Mutations of a nanobody directed at an EthD domain-containing protein

The nanobody covered a surface of an alphaproteobacterial EthD domain-containing protein where helices and strands line a largely hydrophobic pocket, with charged loop residues nearby. CDR3 reached into this pocket, CDR2 lay near the end of one strand, and framework residues rested against a helical stretch. Every structure and binding outcome described here was predicted computationally, and none was measured.

Target sequence: MTVTLITLLKRREGMSKADFIRYYEETHRLIGEQVLAGHATRYVRRFLHPADGTEQHEDADVVTEIDFPDQAACDACLTALADPATAAMIAADEENLFDRNRIRMFTVEEHQSALPPLPR

Starting nanobody: QVQLQESGGGLVQPGGSLRLSCAASGFTISDYSMSWVRQAPGEGREWVSTIFGFSGSTYYADSVKGRFTIARDNVKNTLYLLMDSLKSDDTAVYYCARSDNDYWGYSYWGQGTQVTVSS

A model of the two together, with the target as the first chain:
């Protein structure tokens, strides 16, 4: 059974949204690909833009998804992330990017509808 | 300041039980996912169990499933690991850790408590 981890994150104080997205995709994403390689099947970053154009303090800036093929793959990834050098490298990178007090983490109970195919 | 302090380790015979505690200060444990991670002599760290923040959902490594129980007391701001049916392979230093990064890794760790399972 697929395991999905969802994280909501906020950019650090003093960082523009444009700079946040750029750093995320040019630096942080590459670290993520390296530490998730061999474990996760999907790593998605969804940068959020308020539909009405109005930012609110409680808004997250990004929702991320990491998918594993099963619990064993997720467990192995959590073990690899406990390596002290890996943990230190990630912490140093994230100091440049996130407000650590604004991280929200979720597991997922997923339900899916079968929809008819789109017209040709 | 975030601090985590483990206690409750000790020497126990195979088949025995222990309860580990991790007192947290500087944050509310129910706001974060909290984990137990262990390190056997001469080996790397191995994830053991996680309890999810507000929901309290729990996850276990296959090696401990059915034998270990992760729990928390939100009033005492304390994380627990209840260990039953202990085996020699469970001998390790047990660390309490807070999951607080994008990849669900760990930035804050306790000092560890030694568990020794021997006949």
């Amino acid at each position: 059974m697929t395991v999905t981890l969802i994280t909501l994150l906020k950019r650090r104080e003093g960082m523009s949204k444009a700079d946040f997205i750029r750093y995320y995709e040019e630096t942080h994403r590459l670290i993520g690909e390296q530490v998730l390689a061999g474990h996760a099947t999907r790593y998605v970053r969804r940068f959020l833009h308020p539909a009405d154009g109005t930012e609110q303090h409680e808004d997250a800036d990004v929702v991320t998804e990491i998918d594993f093929p099963d619990q064993a793959a997720c467990d192995a990834c959590l073990t690899a992330l406990a390596d002290p050098a890996t943990a230190a490298m990630i912490a140093a990178d994230e100091e440049n990017l996130f407000d650590r007090n604004r991280i929200r983490m979720f597991t997922v109970e997923e339900h899916q509808s079968a929809l008819p195919p789109l017209p040709r | 300041q975030v601090q985590l302090q483990e206690s409750g380790g000790g020497l126990v015979q195979p088949g025995g039980s222990l309860r580990l505690s991790c007192a947290a200060s500087g944050f509310t444990i129910s706001d974060y996912s909290m984990s137990w991670v262990r390190q056997a002599p001469g080996e790397g760290r191995e994830w053991v169990s996680t309890i999810f923040g507000f929901s309290g959902s729990t996850y276990y490594a296959d090696s401990v499933k059915g034998r270990f129980t992760i729990a928390r007391d939100n009033v005492k701001n304390t994380l627990y690991l209840l260990m039953d049916s202990l085996k020699s392979d469970d001998t390790a230093v047990y660390y309490c850790a807070r999951s607080d990064n994008d990849y669900w890794g760990y930035s804050y760790w306790g000092q560890g408590t030694q568990v020794t399972v021997s006949s």

Residues are numbered sequentially along each chain, without an antibody numbering scheme. All mutations were in the nanobody. Each step began from the best design so far, and its mutations were carried forward only where stated.

1. D102S replaced a CDR3 aspartate that lay against target Leu9, His28 and Phe98 and hydrogen-bonded to Tyr24, His28, Tyr43 and Thr64. It also had a backbone hydrogen bond with the like-charged target Glu94. The predicted interaction suffered, and the variant could not be placed reliably. Serine may have been too short to maintain the polar network while still bringing a hydroxyl into the pocket.

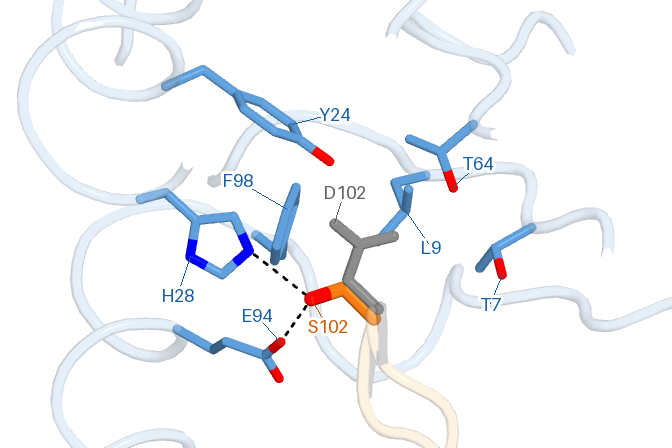
D102S near target Tyr24, His28, Thr64 and Glu94, with the old side chain gray, the new one orange and target residues blue. Here and below, any dashes link polar atoms that lie close in one sampled model; the text goes by what most predictions agree on, which may be fewer bonds.

2. This step examined D31E in CDR1, where the aspartate only grazed target Arg104. Predicted binding was essentially unaffected. Glutamate made no persistent contact, suggesting that the length of this peripheral acidic side chain mattered little.

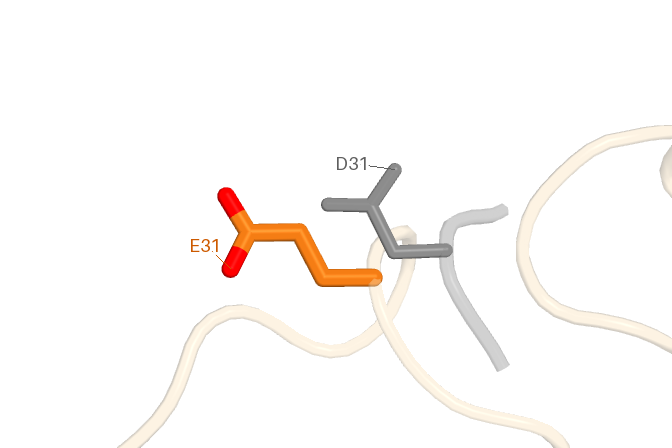
D31E, with no target residue close enough to be drawn.

3. G105I and S107Q altered CDR3, where Gly105 brushed target Leu81 and Ser107 hydrogen-bonded to target Arg100. Against the best design so far, the variant was predicted to be far worse. No reliable binding mode emerged. Isoleucine may have crowded a loop that needed glycine's small size or flexibility, but the two effects were not separated.

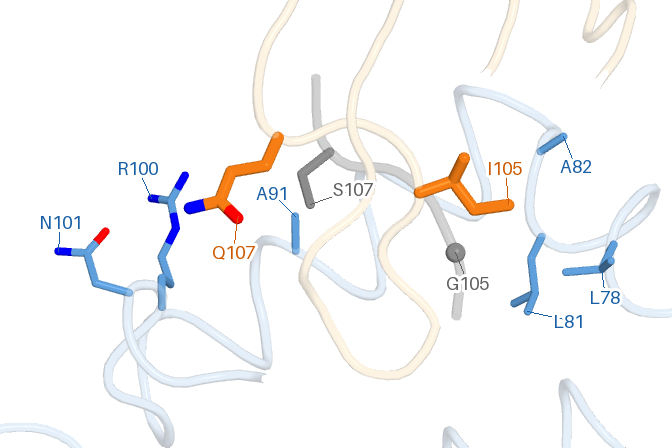
G105I and S107Q with target Leu78, Leu81, Ala82 and Arg100.

4. Y103S removed a CDR3 ring that sat among target His28, Ile31, Gly32, Val35, Leu81 and Ile90, with hydrogen bonds to His28 and the Gly32 backbone. The modelled interaction suffered greatly, leaving the nanobody's position uncertain. Serine probably left much of this hydrophobic space between the helices empty.

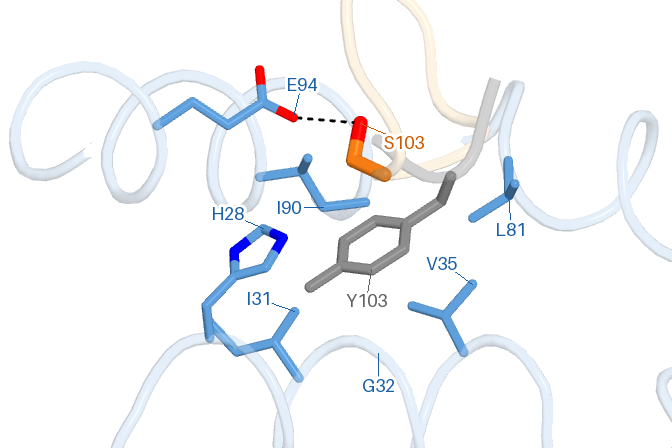
Y103S among target His28, Ile31, Val35, Leu81 and Ile90.

5. F52I and Y103F were examined together. Phe52 in CDR2 had rested on target Thr107, while Tyr103 occupied the pocket and hydrogen-bonded to target His28 and Gly32. Predicted binding was enhanced, and both mutations were carried forward. Ile52 still met Thr107. Phe103 gave up the hydrogen bonds but kept the ring's neighbours and added target Leu36 and Tyr43. Nanobody Ser33 and Ser107 also gained packing against target Met105 and Arg100, respectively. A wholly nonpolar ring may have suited the pocket better, although neither mutation could be credited alone.

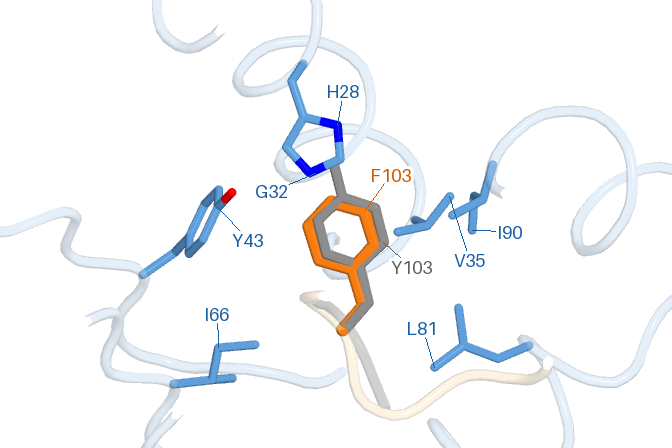
Y103F among target His28, Val35, Tyr43, Leu81 and Ile90.

6. I52L changed the CDR2 residue lying on target Thr107, and Y108N replaced a CDR3 ring lying against target Arg100. Relative to the best design so far, the prediction was better, and both mutations were kept. Leu52 only skimmed Thr107 and Asn108 had no lasting contact, but nanobody Asp100 gained a salt bridge with target Arg100. Removing the ring may have freed the arginine to pair, though the contribution of each mutation remained unresolved.

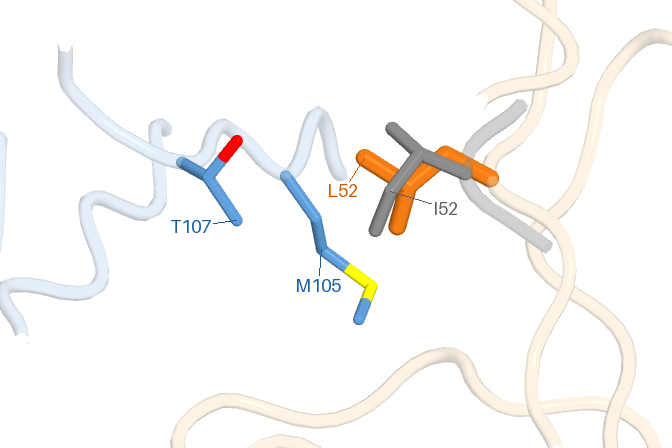
I52L beside target Met105 and Thr107.

7. N101D and G105D put aspartates into CDR3, where Asn101 had contacted target Glu94 and Gly105 had grazed target Leu81. The computed interaction suffered severely, with no dependable placement of the nanobody. Repulsion from Glu94 and the cost of burying a charge near Leu81 were both plausible causes.

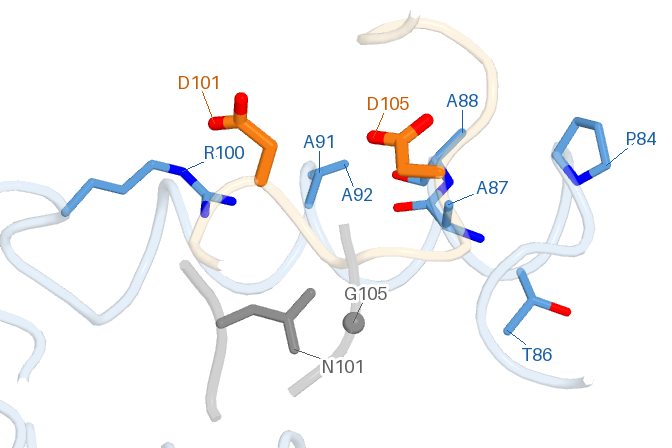
N101D and G105D laid onto the earlier design's pose, with target Pro84, Ala87, Ala91 and Arg100.

8. This step examined F54S and W104Y. Phe54 in CDR2 had leaned on target Arg104, while Trp104 in CDR3 had covered target Leu5, Met105, Phe106 and Thr107 and hydrogen-bonded to Thr7. Predicted binding was greatly diminished. Ser54 hardly reached Arg104. Tyr104 kept Leu5 and Met105 but exchanged the other partners for target Cys74 and Leu78. Nanobody Ser33 also lost its contact with Met105, and Asp102 its hydrogen bond to target Thr64. Both smaller side chains probably covered the strands less well.

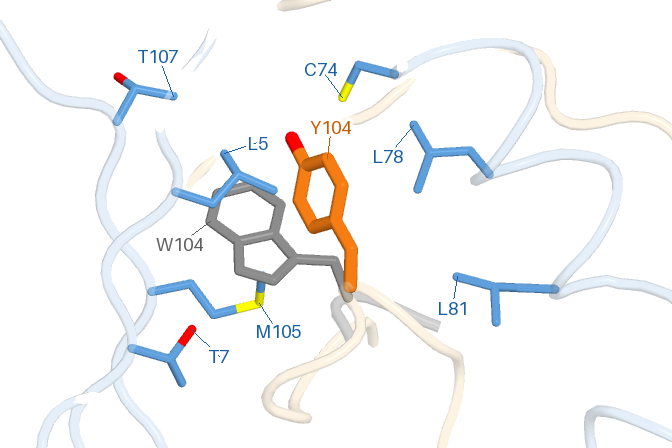
W104Y with target Leu5, Thr7, Cys74, Leu78 and Met105.

9. W104Y alone replaced the indole that spanned the target strands and hydrogen-bonded to Thr7. Compared with the best design so far, the variant was predicted to be far worse, and its binding mode was unresolved. This mutation was therefore damaging even with Phe54 intact, presumably because tyrosine reproduced neither the breadth of the indole nor its hydrogen-bonding geometry.

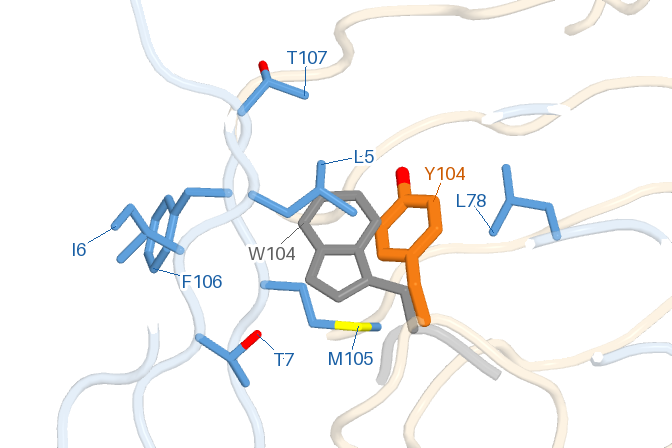
W104Y with target Leu5, Thr7, Met105, Phe106 and Thr107.

10. Y32W enlarged a CDR1 residue that hydrogen-bonded to target Asn101. The predicted interaction suffered greatly. Trp32 touched Asn101 without that bond, and nanobody Ser99 replaced Ser33 against target Met105. Framework Trp47 lost its backbone hydrogen bond with target Thr79, and Trp104 its contact with target Thr107. The bulkier ring may thus have disturbed the fit well beyond its own position.

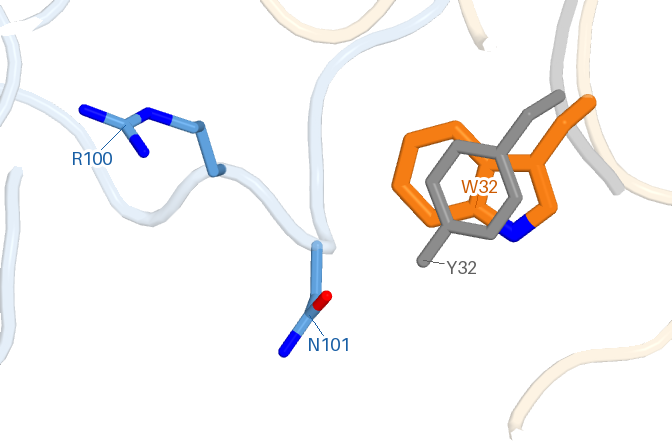
Y32W beside target Arg100 and Asn101.

11. Y59P and R98F were examined next. Tyr59 in CDR2 had lain against target Thr107 and hydrogen-bonded to it, while Arg98 in CDR3 had marginal contact with target Arg100. Modelled binding was sharply diminished. The nanobody shifted, bringing Pro59 onto target Thr79 and framework Val37 and Trp47 onto target Pro84. Phe98 found no stable partner, and CDR1 lost its hydrogen bond to target Asn101 and its packing on Met105. Proline may have distorted the backbone besides removing an anchor, but R98F could also have contributed.

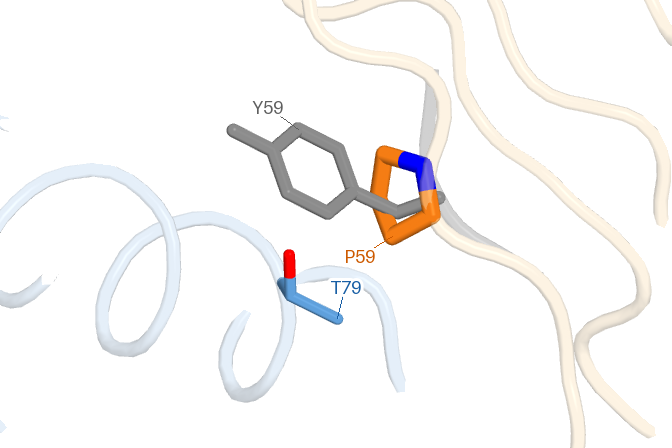
Y59P near target Thr79, with the old nanobody laid onto the variant's pose.

12. L52F restored the starting CDR2 residue in place of a leucine that lightly touched target Thr107. Against the best design so far, the prediction was far worse. Phe52 made fuller contact with Thr107, but nanobody Tyr59 lost its hydrogen bond to that residue. Any crowding apparently depended on the rest of the design, since Phe52 and this bond had coexisted at the start.

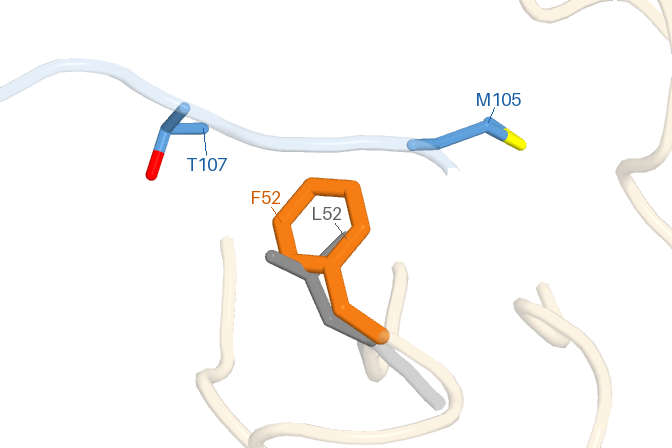
L52F beside target Met105 and Thr107.

13. D102A removed the CDR3 carboxylate that hydrogen-bonded to target Tyr24, His28, Tyr43 and Thr64 and sat close to Glu94. The predicted interaction benefited, and the mutation was carried forward. Ala102 retained the packing against target Leu9 and Phe98 and the backbone hydrogen bond with Glu94. Removing a buried charge near another acid probably outweighed the lost bonds. Serine had also removed that charge in step 1, so a nonpolar methyl group may have mattered too, although the two were tested in different backgrounds.

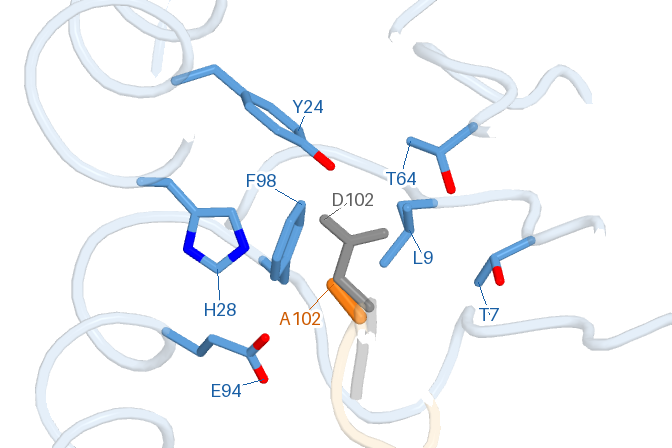
D102A with target Leu9, Tyr24, His28, Glu94 and Phe98.

14. This step examined F103I, at the CDR3 ring enclosed by target His28, Ile31, Gly32, Val35, Tyr43, Leu81 and Ile90. Predicted binding was greatly diminished, and the complex could not be modelled with confidence. Together with step 4, this suggested that the pocket required the size and flat shape of an aromatic ring, with hydrophobicity alone being insufficient.

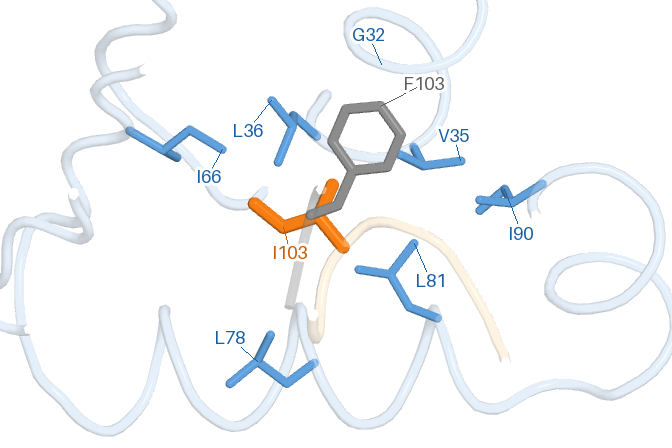
F103I among target Gly32, Val35, Leu36, Leu81 and Ile90.

15. F54E and Y59T replaced the CDR2 rings that rested on target Arg104 and hydrogen-bonded to target Thr107, respectively. The variant was computed to be far worse than the best design so far. Glu54 stayed against Arg104 and formed a salt bridge, whereas Thr59 scarcely reached Thr107. Nanobody Val37 lost contact with target Ala82, and Tyr106 lost its hydrogen bond to the backbone of target Leu78. The new charge pair apparently did not make up for these losses.

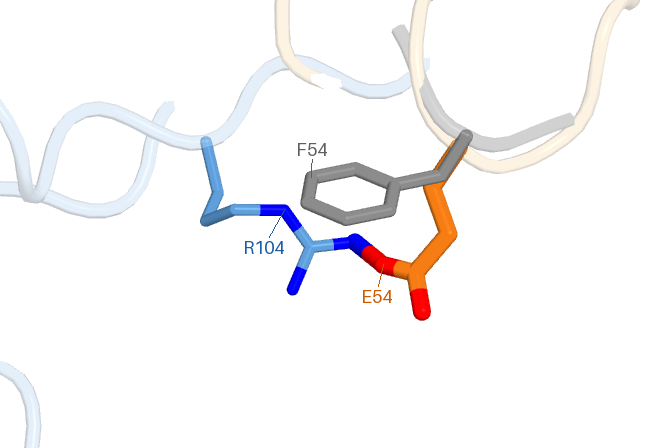
F54E beside target Arg104.

16. Y59K and W104Y changed the CDR2 tyrosine bonded to target Thr107 and the CDR3 tryptophan that covered the strands and bonded to target Thr7. The modelled interaction suffered severely. Lys59 made only glancing contacts with target Gln71, Cys74, Asp75 and Leu78. Tyr104 retained just Leu5 and Met105, and nanobody Ala102 lost target Leu9. In view of step 9, W104Y could have sufficed, leaving the effect of lysine uncertain.

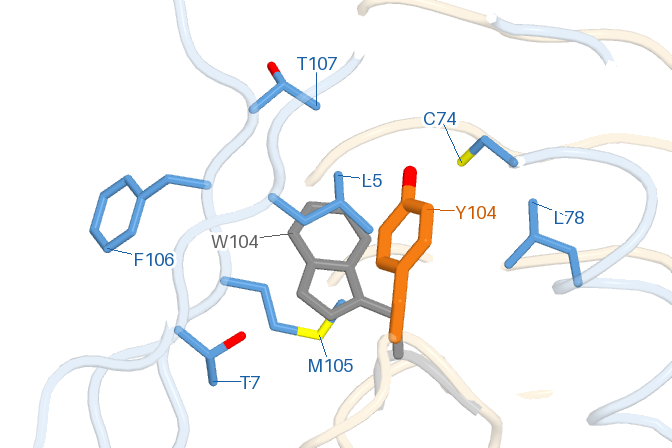
W104Y with target Leu5, Thr7, Leu78, Met105 and Phe106.

17. L52I and N101H were examined together. Leu52 in CDR2 had brushed target Met105 and Thr107, and Asn101 in CDR3 had rested on target Ile90. Expected binding was greatly diminished, and no trustworthy arrangement was obtained. Because Ile52 had been accommodated in step 5, crowding by the larger histidine seemed the likelier cause, but it was not tested alone.

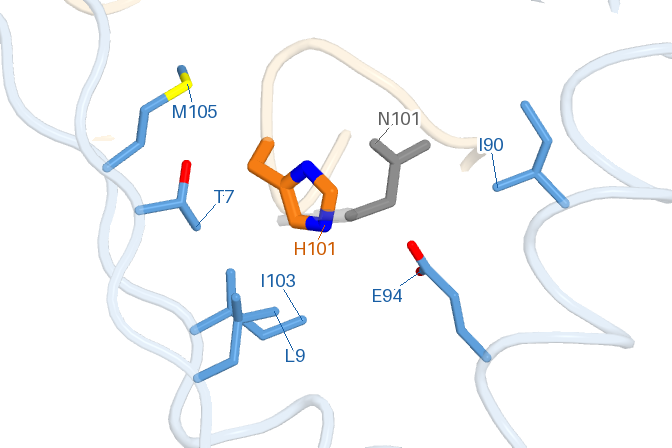
N101H with target Leu9, Ile90, Glu94 and Ile103.

The best design overall came from step 13 and differed from the start by F52L, D102A, Y103F and Y108N. It was predicted to bind far better than the starting nanobody, and its interface was modelled with confidence.

Final nanobody: QVQLQESGGGLVQPGGSLRLSCAASGFTISDYSMSWVRQAPGEGREWVSTILGFSGSTYYADSVKGRFTIARDNVKNTLYLLMDSLKSDDTAVYYCARSDNAFWGYSNWGQGTQVTVSS

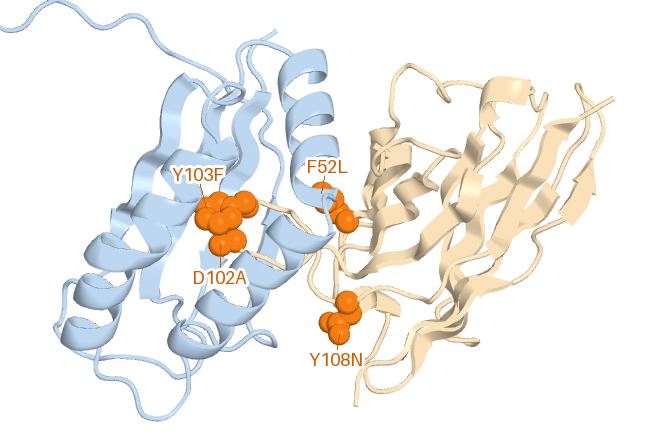
The final complex, with the target pale blue, the nanobody pale orange and side chains that differ from the start as orange spheres.

The predictions favoured an interface built on a hydrophobic CDR3 segment: a small nonpolar residue at 102 against target Leu9 and Phe98, an aromatic ring at 103 between the helices, and tryptophan at 104 across the strands. Around this core, the favoured design paired nanobody Asp100 with target Arg100, laid Phe54 on target Arg104, and hydrogen-bonded Tyr32, Tyr59 and Tyr106 to target Asn101, Thr107 and Leu78, respectively. Framework Val37, Arg45, Trp47 and Trp109 covered the helical surface around target Ala82.

The predictions disfavoured aspartate or serine at nanobody position 102, nonaromatic replacements at 103, tyrosine at 104, tryptophan at 32, and phenylalanine in place of leucine at 52. Larger or acidic residues at 101 and 105 and loss of the rings at 54 and 59 also fared poorly, though only in paired mutations. Within the pocket, a close nonpolar fit appeared to matter more for predicted binding than keeping every hydrogen bond.